The target is an HTH hxlR-type domain-containing protein from Streptomyces.

Target sequence: MTPLRPRTAHQPDPDPDQLPEPLEALARAFALLGTRGTGLVITALAKGPADLHLIHERVPGLSDGLLTRRLREMTALGLVTRTDHPGAPAPTVYTLAAHGKALLIPLAALTVWAQDHLSAQASEGTLPQTWNGT

Starting minibinder sequence: SMERMIERIKELITMLLAFFEDQEDSEEIIERLKSLKKRIEKAEKDPDDDEEVEEVNKEVLEVIKIGELYQLKKRLNNQ

Computed backbone of the complex, before any changes:
């Protein structure tokens, strides 16, 4: 079994199937934000640092497995910082990192756009379409 | 519903406070957000405050635009 690695023997050709960089970046953003639980974890941590128990209190309905998986992935991406406290029993605390907090502005703008442009019936749980602070 | 609208405004304010806590020169904006938080919490307790909820929403939208300007300024300063 051979590990999959790029094995180019010459200068890279332009890849005709590769998206232009702005579209590649958008696809990466949707891959992150479209994953179940990511937005809920961001919302929970926007309220302040939290251990797993407090995160569950802030966003009920996520399984322990899903929450743990999302926190691990977001930590690996640099969106979340985990802090282990010395002394026992001190649970791990999770905090939005600077890169994760930078996401809060586009998310707020997207929330407003969805309220303004998506029907309330199709977007149950968002603000009503008629509520608009333009 | 009005309750859903108020909850969404509260979530937006929470997100904006979390963003601005670490920003330079943000003290005035943080105080605006804290004031907006108090206003929406008061409006939640008064069933006839639809106009106040709309005003708070309008001001939250303005703060979102300020957040976008802070991010643009950081990008330009990193060049």
């Amino acid at each position: 079994m051979t590990p999959l690695r790029p094995r180019t023997a010459h200068q890279p050709d332009p890849d005709p199937d590769q998206l232009p960089e702005p579209l590649e970046a958008l696809a990466r953003a949707f891959a992150l934000l479209g994953t179940r639980g990511t937005g809920l974890v961001i919302t929970a941590l926007a309220k302040g640092p939290a251990d797993l128990h407090l995160i569950h209190e802030r966003v009920p309905g996520l399984s322990d497995g899903l929450l743990t998986r999302r926190l691990r992935e977001m930590t690996a991406l640099g969106l979340v910082t985990r802090t282990d406290h010395p002394g026992a029993p001190a649970p791990t605390v999770y905090t939005l990192a600077a890169h994760g907090k930078a996401l809060l502005i586009p998310l707020a703008a997207l929330t407003v756009w969805a309220q303004d442009h998506l029907s309330a019936q199709a977007s149950e749980g968002t603000l009503p379409q008629t509520w608009n602070g333009t | 519903s009005m309750e859903r609208m108020i909850e969404r405004i509260k979530e937006l304010i929470t997100m904006l406070l979390a963003f601005f806590e670490d920003q330079e020169d943000s003290e005035e904006i943080i105080e605006r957000l804290k004031s907006l938080k108090k206003r929406i919490e008061k409006a939640e307790k008064d069933p006839d405050d639809d106009e106040e909820v709309e005003e708070v929403n309008k001001e939250v939208l303005e703060v979102i635009k300020i957040g976008e300007l802070y991010q643009l300024k950081k990008r330009l300063n990193n060049q």

Every structure and binding outcome described here is a computed prediction, not a measurement.

Round 1 tests S1W at the binder's N terminus, where the serine sits in a loop and makes no lasting contact with the target. The mutation is predicted to impair binding severely, so the starting design remains the baseline. The variant cannot be placed on the target with confidence, and the contacts do not explain why a residue outside the interface should matter so much.

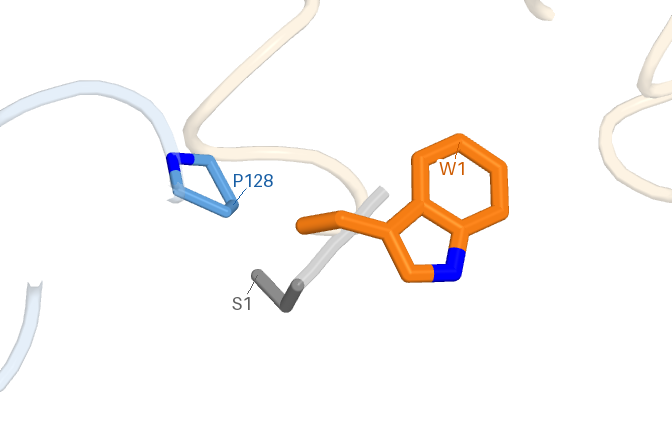
S1W is overlaid on the baseline pose with target P128, the old side chain gray, the new one orange and the target blue, as in all close-ups. Each close-up shows one of several predicted models, with close polar atoms joined by dashes; the text goes by what most predictions agree on, which may be fewer bonds.

Round 2 makes three mutations in helix 1, T14V/M15Y/F19Y. In the baseline, T14 rests against target A46 and K47, M15 against target L104, L107 and A108, and F19 against target A102 and I105. Together they are predicted to impair binding greatly, and the variant is dropped. No reliable binding mode emerges. Changing three neighboring contact residues at once may disturb the fit, but the loss cannot be assigned to any one of them.

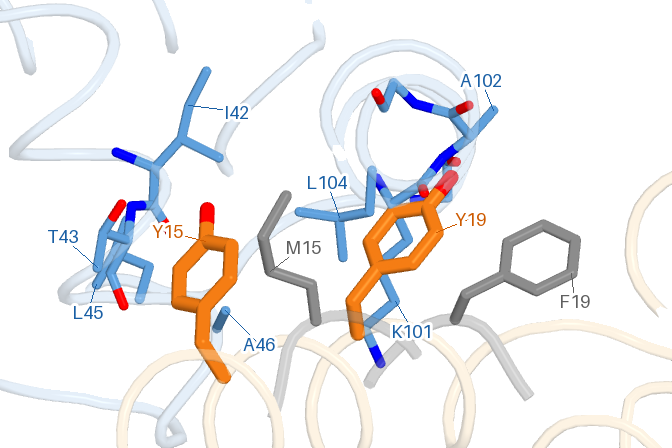
M15Y and F19Y are superimposed on the baseline pose among target residues including T43, A46, A102 and L104.

Round 3 tries M5L/E11L/M15Y, also in helix 1. Neither M5 nor E11 touches the target consistently, while M15 covers the hydrophobic patch of target L104, L107 and A108. This combination is predicted to improve binding and becomes the baseline.

Y15 keeps the methionine's partners, extends to target T43 and A46, and forms a hydrogen bond with T43. L11 grazes target T43 and T111, and L5 stays out of contact. Nearby, binder R8 now leans on target V112 and hydrogen-bonds to Q115, while binder L12 loses target T111. Tyrosine plausibly suits this site because its ring covers nonpolar surface while its hydroxyl meets a polar neighbor. The two leucines, which favor helical structure, may share the credit.

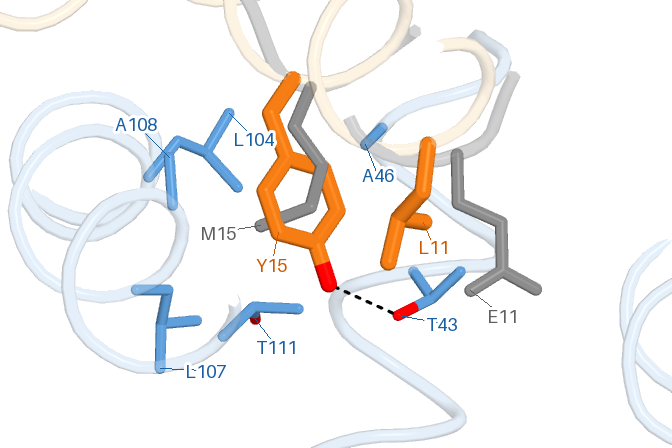
M15Y and E11L are shown with target T43, A46, L104, L107, A108 and T111.

In round 4 the mutations are L12F/Y15M/A18K. L12 lies against target A108 and V112, Y15 bridges target T43 and the L104 patch, and A18 sits against target A46. The prediction is that they badly impair binding, and none is kept. With no dependable complex to inspect, the cause is uncertain. Methionine cannot supply the tyrosine's hydroxyl, and the larger side chains at binder positions 12 and 18 may crowd a close fit.

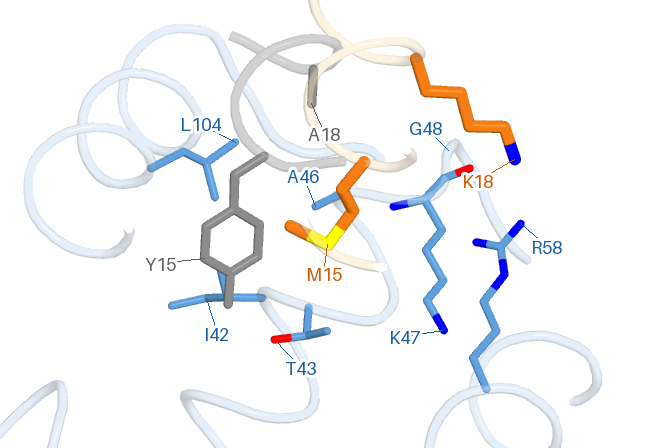
Y15M and A18K are overlaid on the baseline pose near target T43, A46, K47 and L104.

Round 5 makes the single mutation D22N, at a helix 1 aspartate that forms a salt bridge with target K101. Predicted binding is essentially unchanged, and the baseline keeps D22. Asparagine has a similar shape but no charge, and it only brushes K101. The salt bridge therefore seems to contribute little, as is common for ion pairs exposed to water.

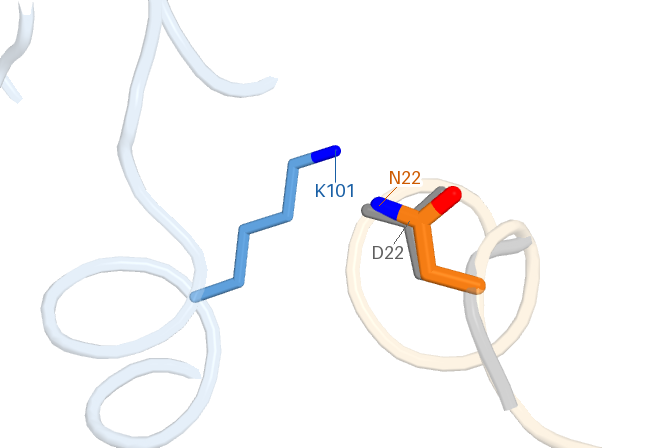
D22N is shown beside target K101.

Round 6 combines Y15L/F19A/D22W. Y15 hydrogen-bonds to target T43 and covers the adjoining hydrophobic patch, F19 contacts target A102 and I105, and D22 pairs with target K101. The set is predicted to impair binding sharply and is discarded. L15 reaches only target L104 and A108, A19 touches target L104 and I105, and W22 lies along K101 without a charge to pair with it. Shrinking two aromatic residues probably removes packing that the tryptophan cannot replace.

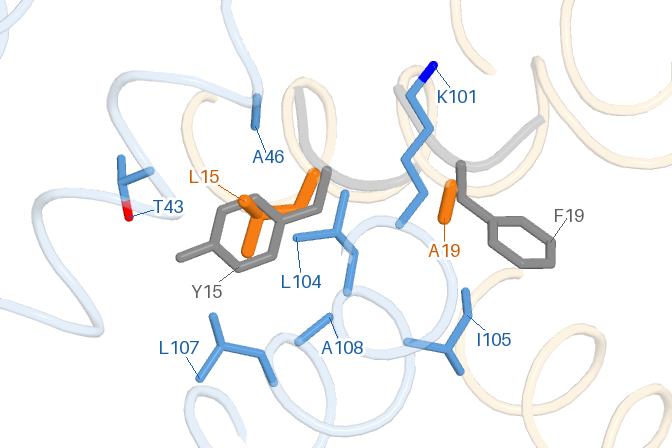
Y15L and F19A appear with target residues including T43, A46, L104, I105 and A108.

Round 7 tests T14V alone, where the threonine rests against target A46 and K47. The mutation is predicted to improve binding, and V14 joins the baseline. Valine touches the same two residues. It is nearly the shape of threonine, with a methyl in place of the hydroxyl, so it likely makes a better partner for an alanine and the hydrocarbon stem of a lysine. A contact can change in quality without changing partners.

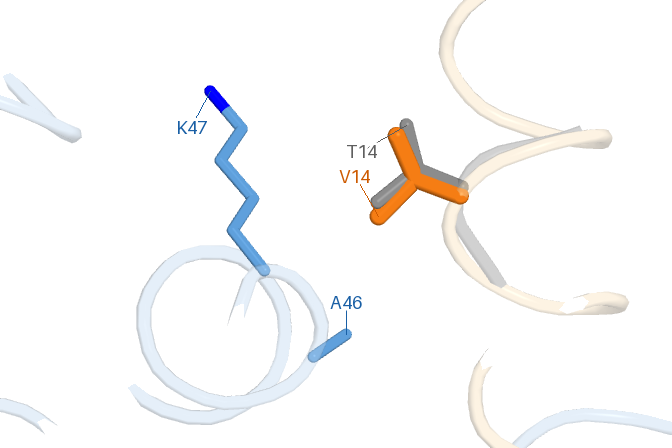
T14V is shown against target A46 and K47.

Round 8 moves to helix 3 with I64V, at an isoleucine that contacts target A108. This change is predicted to impair binding, so I64 stays. V64 still reaches A108, but binder L12 loses its contact with target V112. Removing a single carbon may loosen the packing where the two binder helices meet the target.

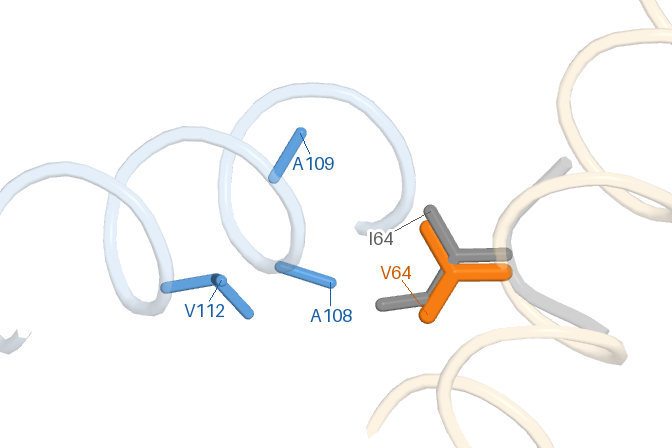
I64V is shown with target A108, A109 and V112.

Round 9 introduces R4K/F19I/G67N. R4 makes a backbone hydrogen bond to target Q115, F19 lies on target A102 and I105, and G67 in helix 3 just skims I105. A large impairment of binding is predicted, and the baseline stands. The variant finds no convincing position on the target. Isoleucine may fit poorly in place of a flat ring, or asparagine may need room that glycine does not, but the round cannot separate these effects.

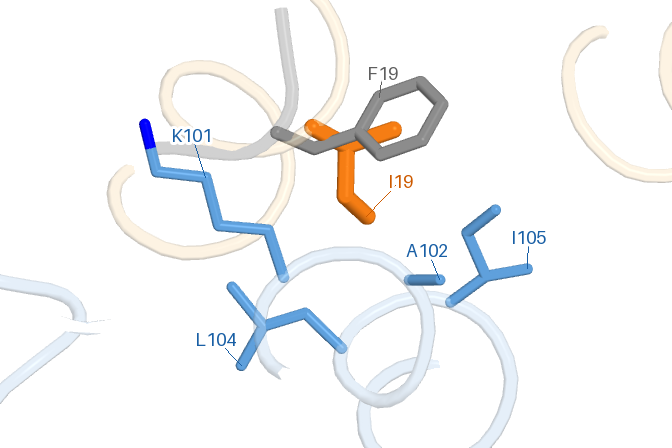
F19I is superimposed on the baseline pose with target K101, A102, L104 and I105.

Round 10 applies Y15M/L61I/I64F. Y15 spans target T43, A46 and the L104 patch, while L61 and I64 in helix 3 touch target V112 and A108, respectively. These mutations are predicted to impair binding heavily and are not adopted. M15 retains target L104, L107 and A108 but gives up T43 and A46, I61 falls out of steady contact, and binder R4 loses its hydrogen bond to target Q115. F64 spreads over target I105, A108 and A109, yet that wider reach apparently does not offset the losses.

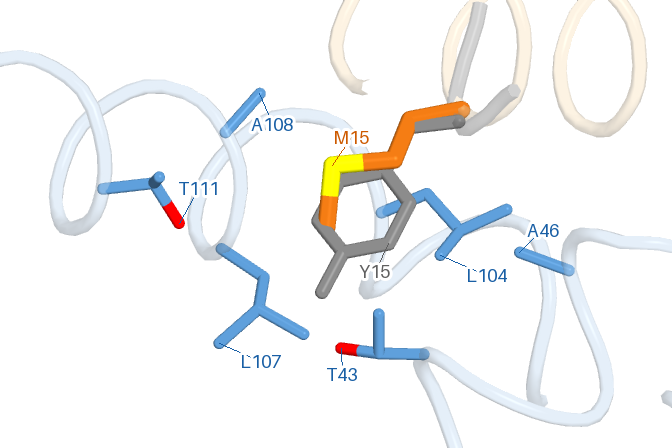
Y15M is shown with target T43, A46, L104, L107, A108 and T111.

Round 11 brings together F19Y/D46N/E68F. F19 contacts target A102 and I105, binder D46 sits in a loop with no regular target partner, and E68 in helix 3 lightly touches target I105 and A109. The trio is predicted to improve binding, and all three mutations enter the baseline.

Y19 keeps the phenylalanine's partners, N46 remains out of contact, and F68 settles onto target I105, P106 and A109. Replacing a charge with a ring beside this nonpolar surface is the likeliest source of the gain, though it is not tested alone. The baseline now carries all three mutations from round 2, which suggests that their effect depends on the surrounding sequence.

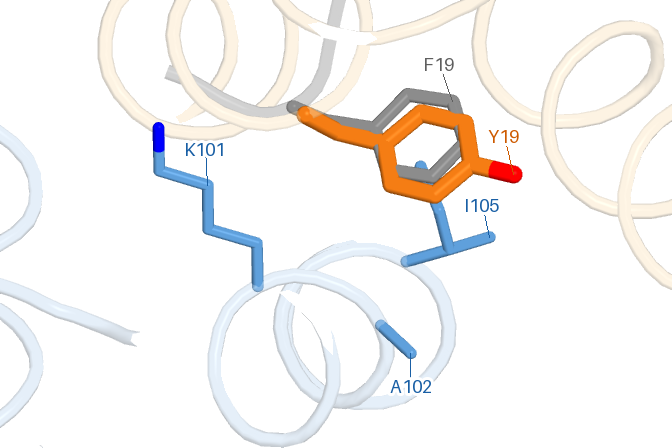
F19Y is shown with target K101, A102 and I105.

Round 12 tests Q79H at the binder's C terminus, where the glutamine has no persistent target contact. Binding is predicted to stay about the same, and Q79 is retained. The histidine does not engage the target either, as might be expected at a loose chain end.

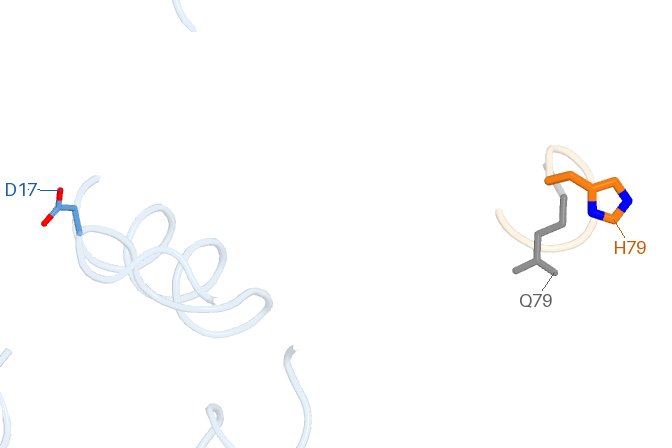
Q79H is drawn together with target D17.

In round 13, I64P replaces the helix 3 isoleucine that rests on target A108. Proline here is predicted to impair binding drastically and is rejected. No trustworthy complex is obtained. Proline lacks the backbone amide hydrogen that a helix uses for hydrogen bonding, so it probably distorts the segment that presents binder L61, F68 and Q71 to the target.

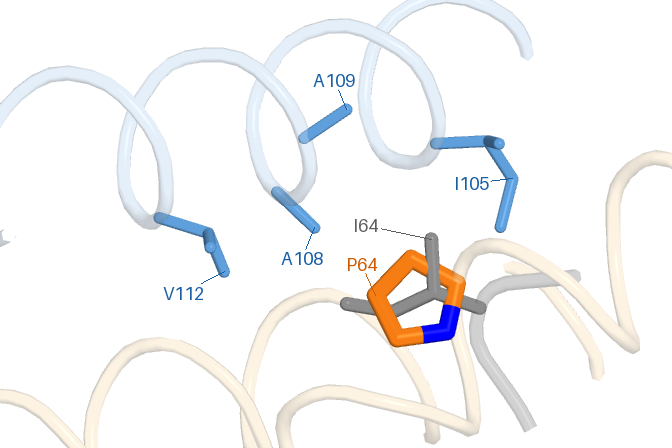
I64P is overlaid on the baseline pose with target I105, A108, A109 and V112.

Round 14 tries R8F/L11Q/Q79E. R8 lies against target V112 and Q115, hydrogen-bonds to Q115 and forms a salt bridge with target D116. L11 grazes target T43 and T111, and Q79 has no steady partner. The combination is predicted to impair binding, leaving the baseline as it is.

F8 contacts target T111, V112 and Q115 but makes neither polar interaction, Q11 only brushes T43, and E79 stays free. Binder L12 regains target V112, a contact lost in round 11, while binder Y15 no longer packs against T43. Arginine's combination of a hydrocarbon stem and a charged tip may suit this mixed surface better than a ring does, although L11Q could also contribute to the loss.

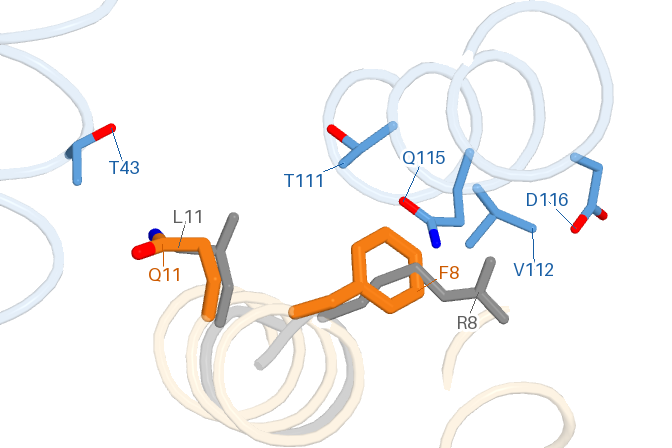
R8F and L11Q appear with target T43, T111, V112, Q115 and D116.

Round 15 makes G67Y, at the helix 3 glycine that skims target I105. On its own, this mutation is predicted to impair binding severely, so the glycine stays. The variant has no well-defined placement on the target. Glycine is usually unfavorable within a helix, but here its small size may allow a close approach that a tyrosine ring would block.

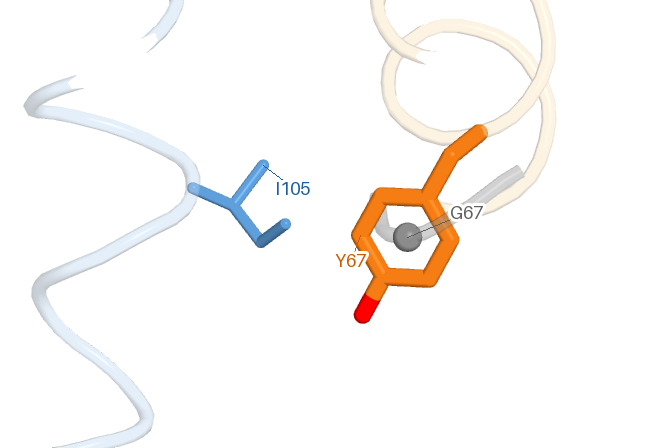
G67Y is superimposed on the baseline pose beside target I105.

Round 16 tests R4F near the start of helix 1, where R4 makes a backbone hydrogen bond to target Q115. The mutation has little effect on predicted binding and is not carried forward. F4 preserves the hydrogen bond and adds contacts with target A120 and W131, and binder L12 picks up target V112. The contacts do not explain why this extra packing brings no benefit.

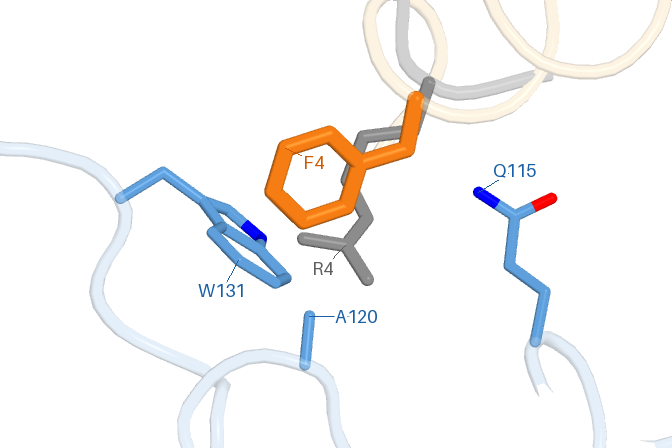
R4F is shown with target Q115, A120 and W131.

Round 17 combines E21I/I64T/Q79H. E21 in helix 1 forms a salt bridge with target K101, I64 rests on target A108, and Q79 lies outside the interface. The result is a strong predicted impairment of binding, and the set is dropped. I21 makes only glancing contact with K101, T64 scarcely reaches target I105 and A108, and H79 remains unengaged. Since Q79H alone is neutral, the likely causes are the lost charge pair, the smaller and more polar residue at position 64, or both.

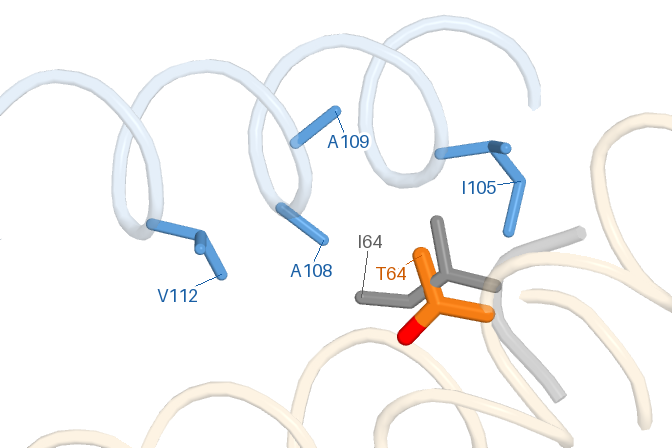
I64T is shown with target I105, A108, A109 and V112.

Round 18 applies L16M/Y19D/G67L around target I105, which L16 and G67 touch lightly and which Y19 covers along with target A102. These mutations are predicted to impair binding greatly, and the baseline is unchanged. The complex is too uncertain for new contacts to be read. Aspartate would put a charge on a nonpolar patch, and leucine may crowd position 67, in keeping with round 15, but the individual effects are unknown.

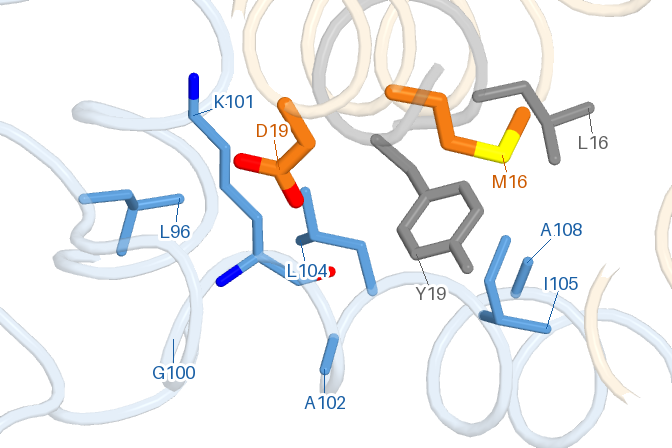
Y19D and L16M are overlaid on the baseline pose among target residues including K101, A102, L104, I105 and A108.

Round 19 tests R4Y, again at the arginine whose backbone hydrogen-bonds to target Q115. Tyrosine is predicted neither to improve nor to impair binding appreciably, so R4 remains. Y4 makes the same hydrogen bond. An interaction made through the backbone need not depend on the side chain, which may be why arginine, phenylalanine and tyrosine fare alike here.

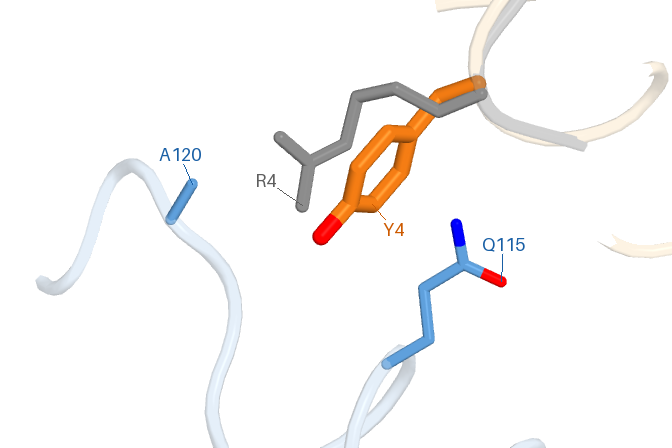
R4Y is shown with target Q115 and A120.

The best design overall is the baseline set in round 11. It carries M5L/E11L/T14V/M15Y/F19Y/D46N/E68F, has a confidently modelled interface, and is predicted to bind far better than the starting design.

Final minibinder sequence: SMERLIERIKLLIVYLLAYFEDQEDSEEIIERLKSLKKRIEKAEKNPDDDEEVEEVNKEVLEVIKIGFLYQLKKRLNNQ

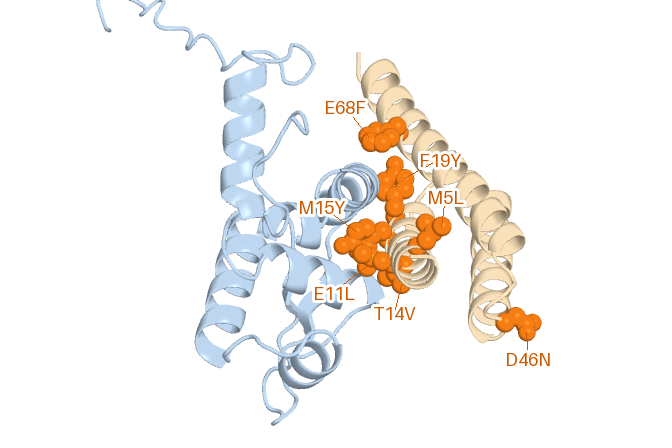
The whole final complex is shown with the target in pale blue, the binder in pale orange and the side chains that differ from the start as orange spheres.

The predictions favor a binder that covers this target's largely nonpolar helical surface with helices 1 and 3. On helix 1, they favor tyrosine at position 15, spanning target A46, L104, L107 and A108 while hydrogen-bonding to T43, and an aromatic ring at position 19 over target A102 and I105. Compact nonpolar residues, V14 and A18, sit against target A46, and L12 meets target A108. On helix 3, the favored design places L61 on target V112, I64 on target A108 and F68 on target I105, P106 and A109. Among the adopted mutations, only T14V is supported by a test on its own.

Polar contacts border this core. Binder R8 engages target Q115 and D116, binder Q71 hydrogen-bonds to the backbone of target A102, and binder E21 and D22 pair with target K101, although the charge on D22 appears dispensable. Binder positions 4 and 79 tolerate the single mutations tried without gaining from them.

The predictions argue against a bulky residue at binder position 67 and against shortening I64 or replacing it with proline. With less certainty, because these mutations come in groups, they also disfavor removing the rings at positions 15 and 19, enlarging residues 12 and 18, and giving up the polar contacts of R8.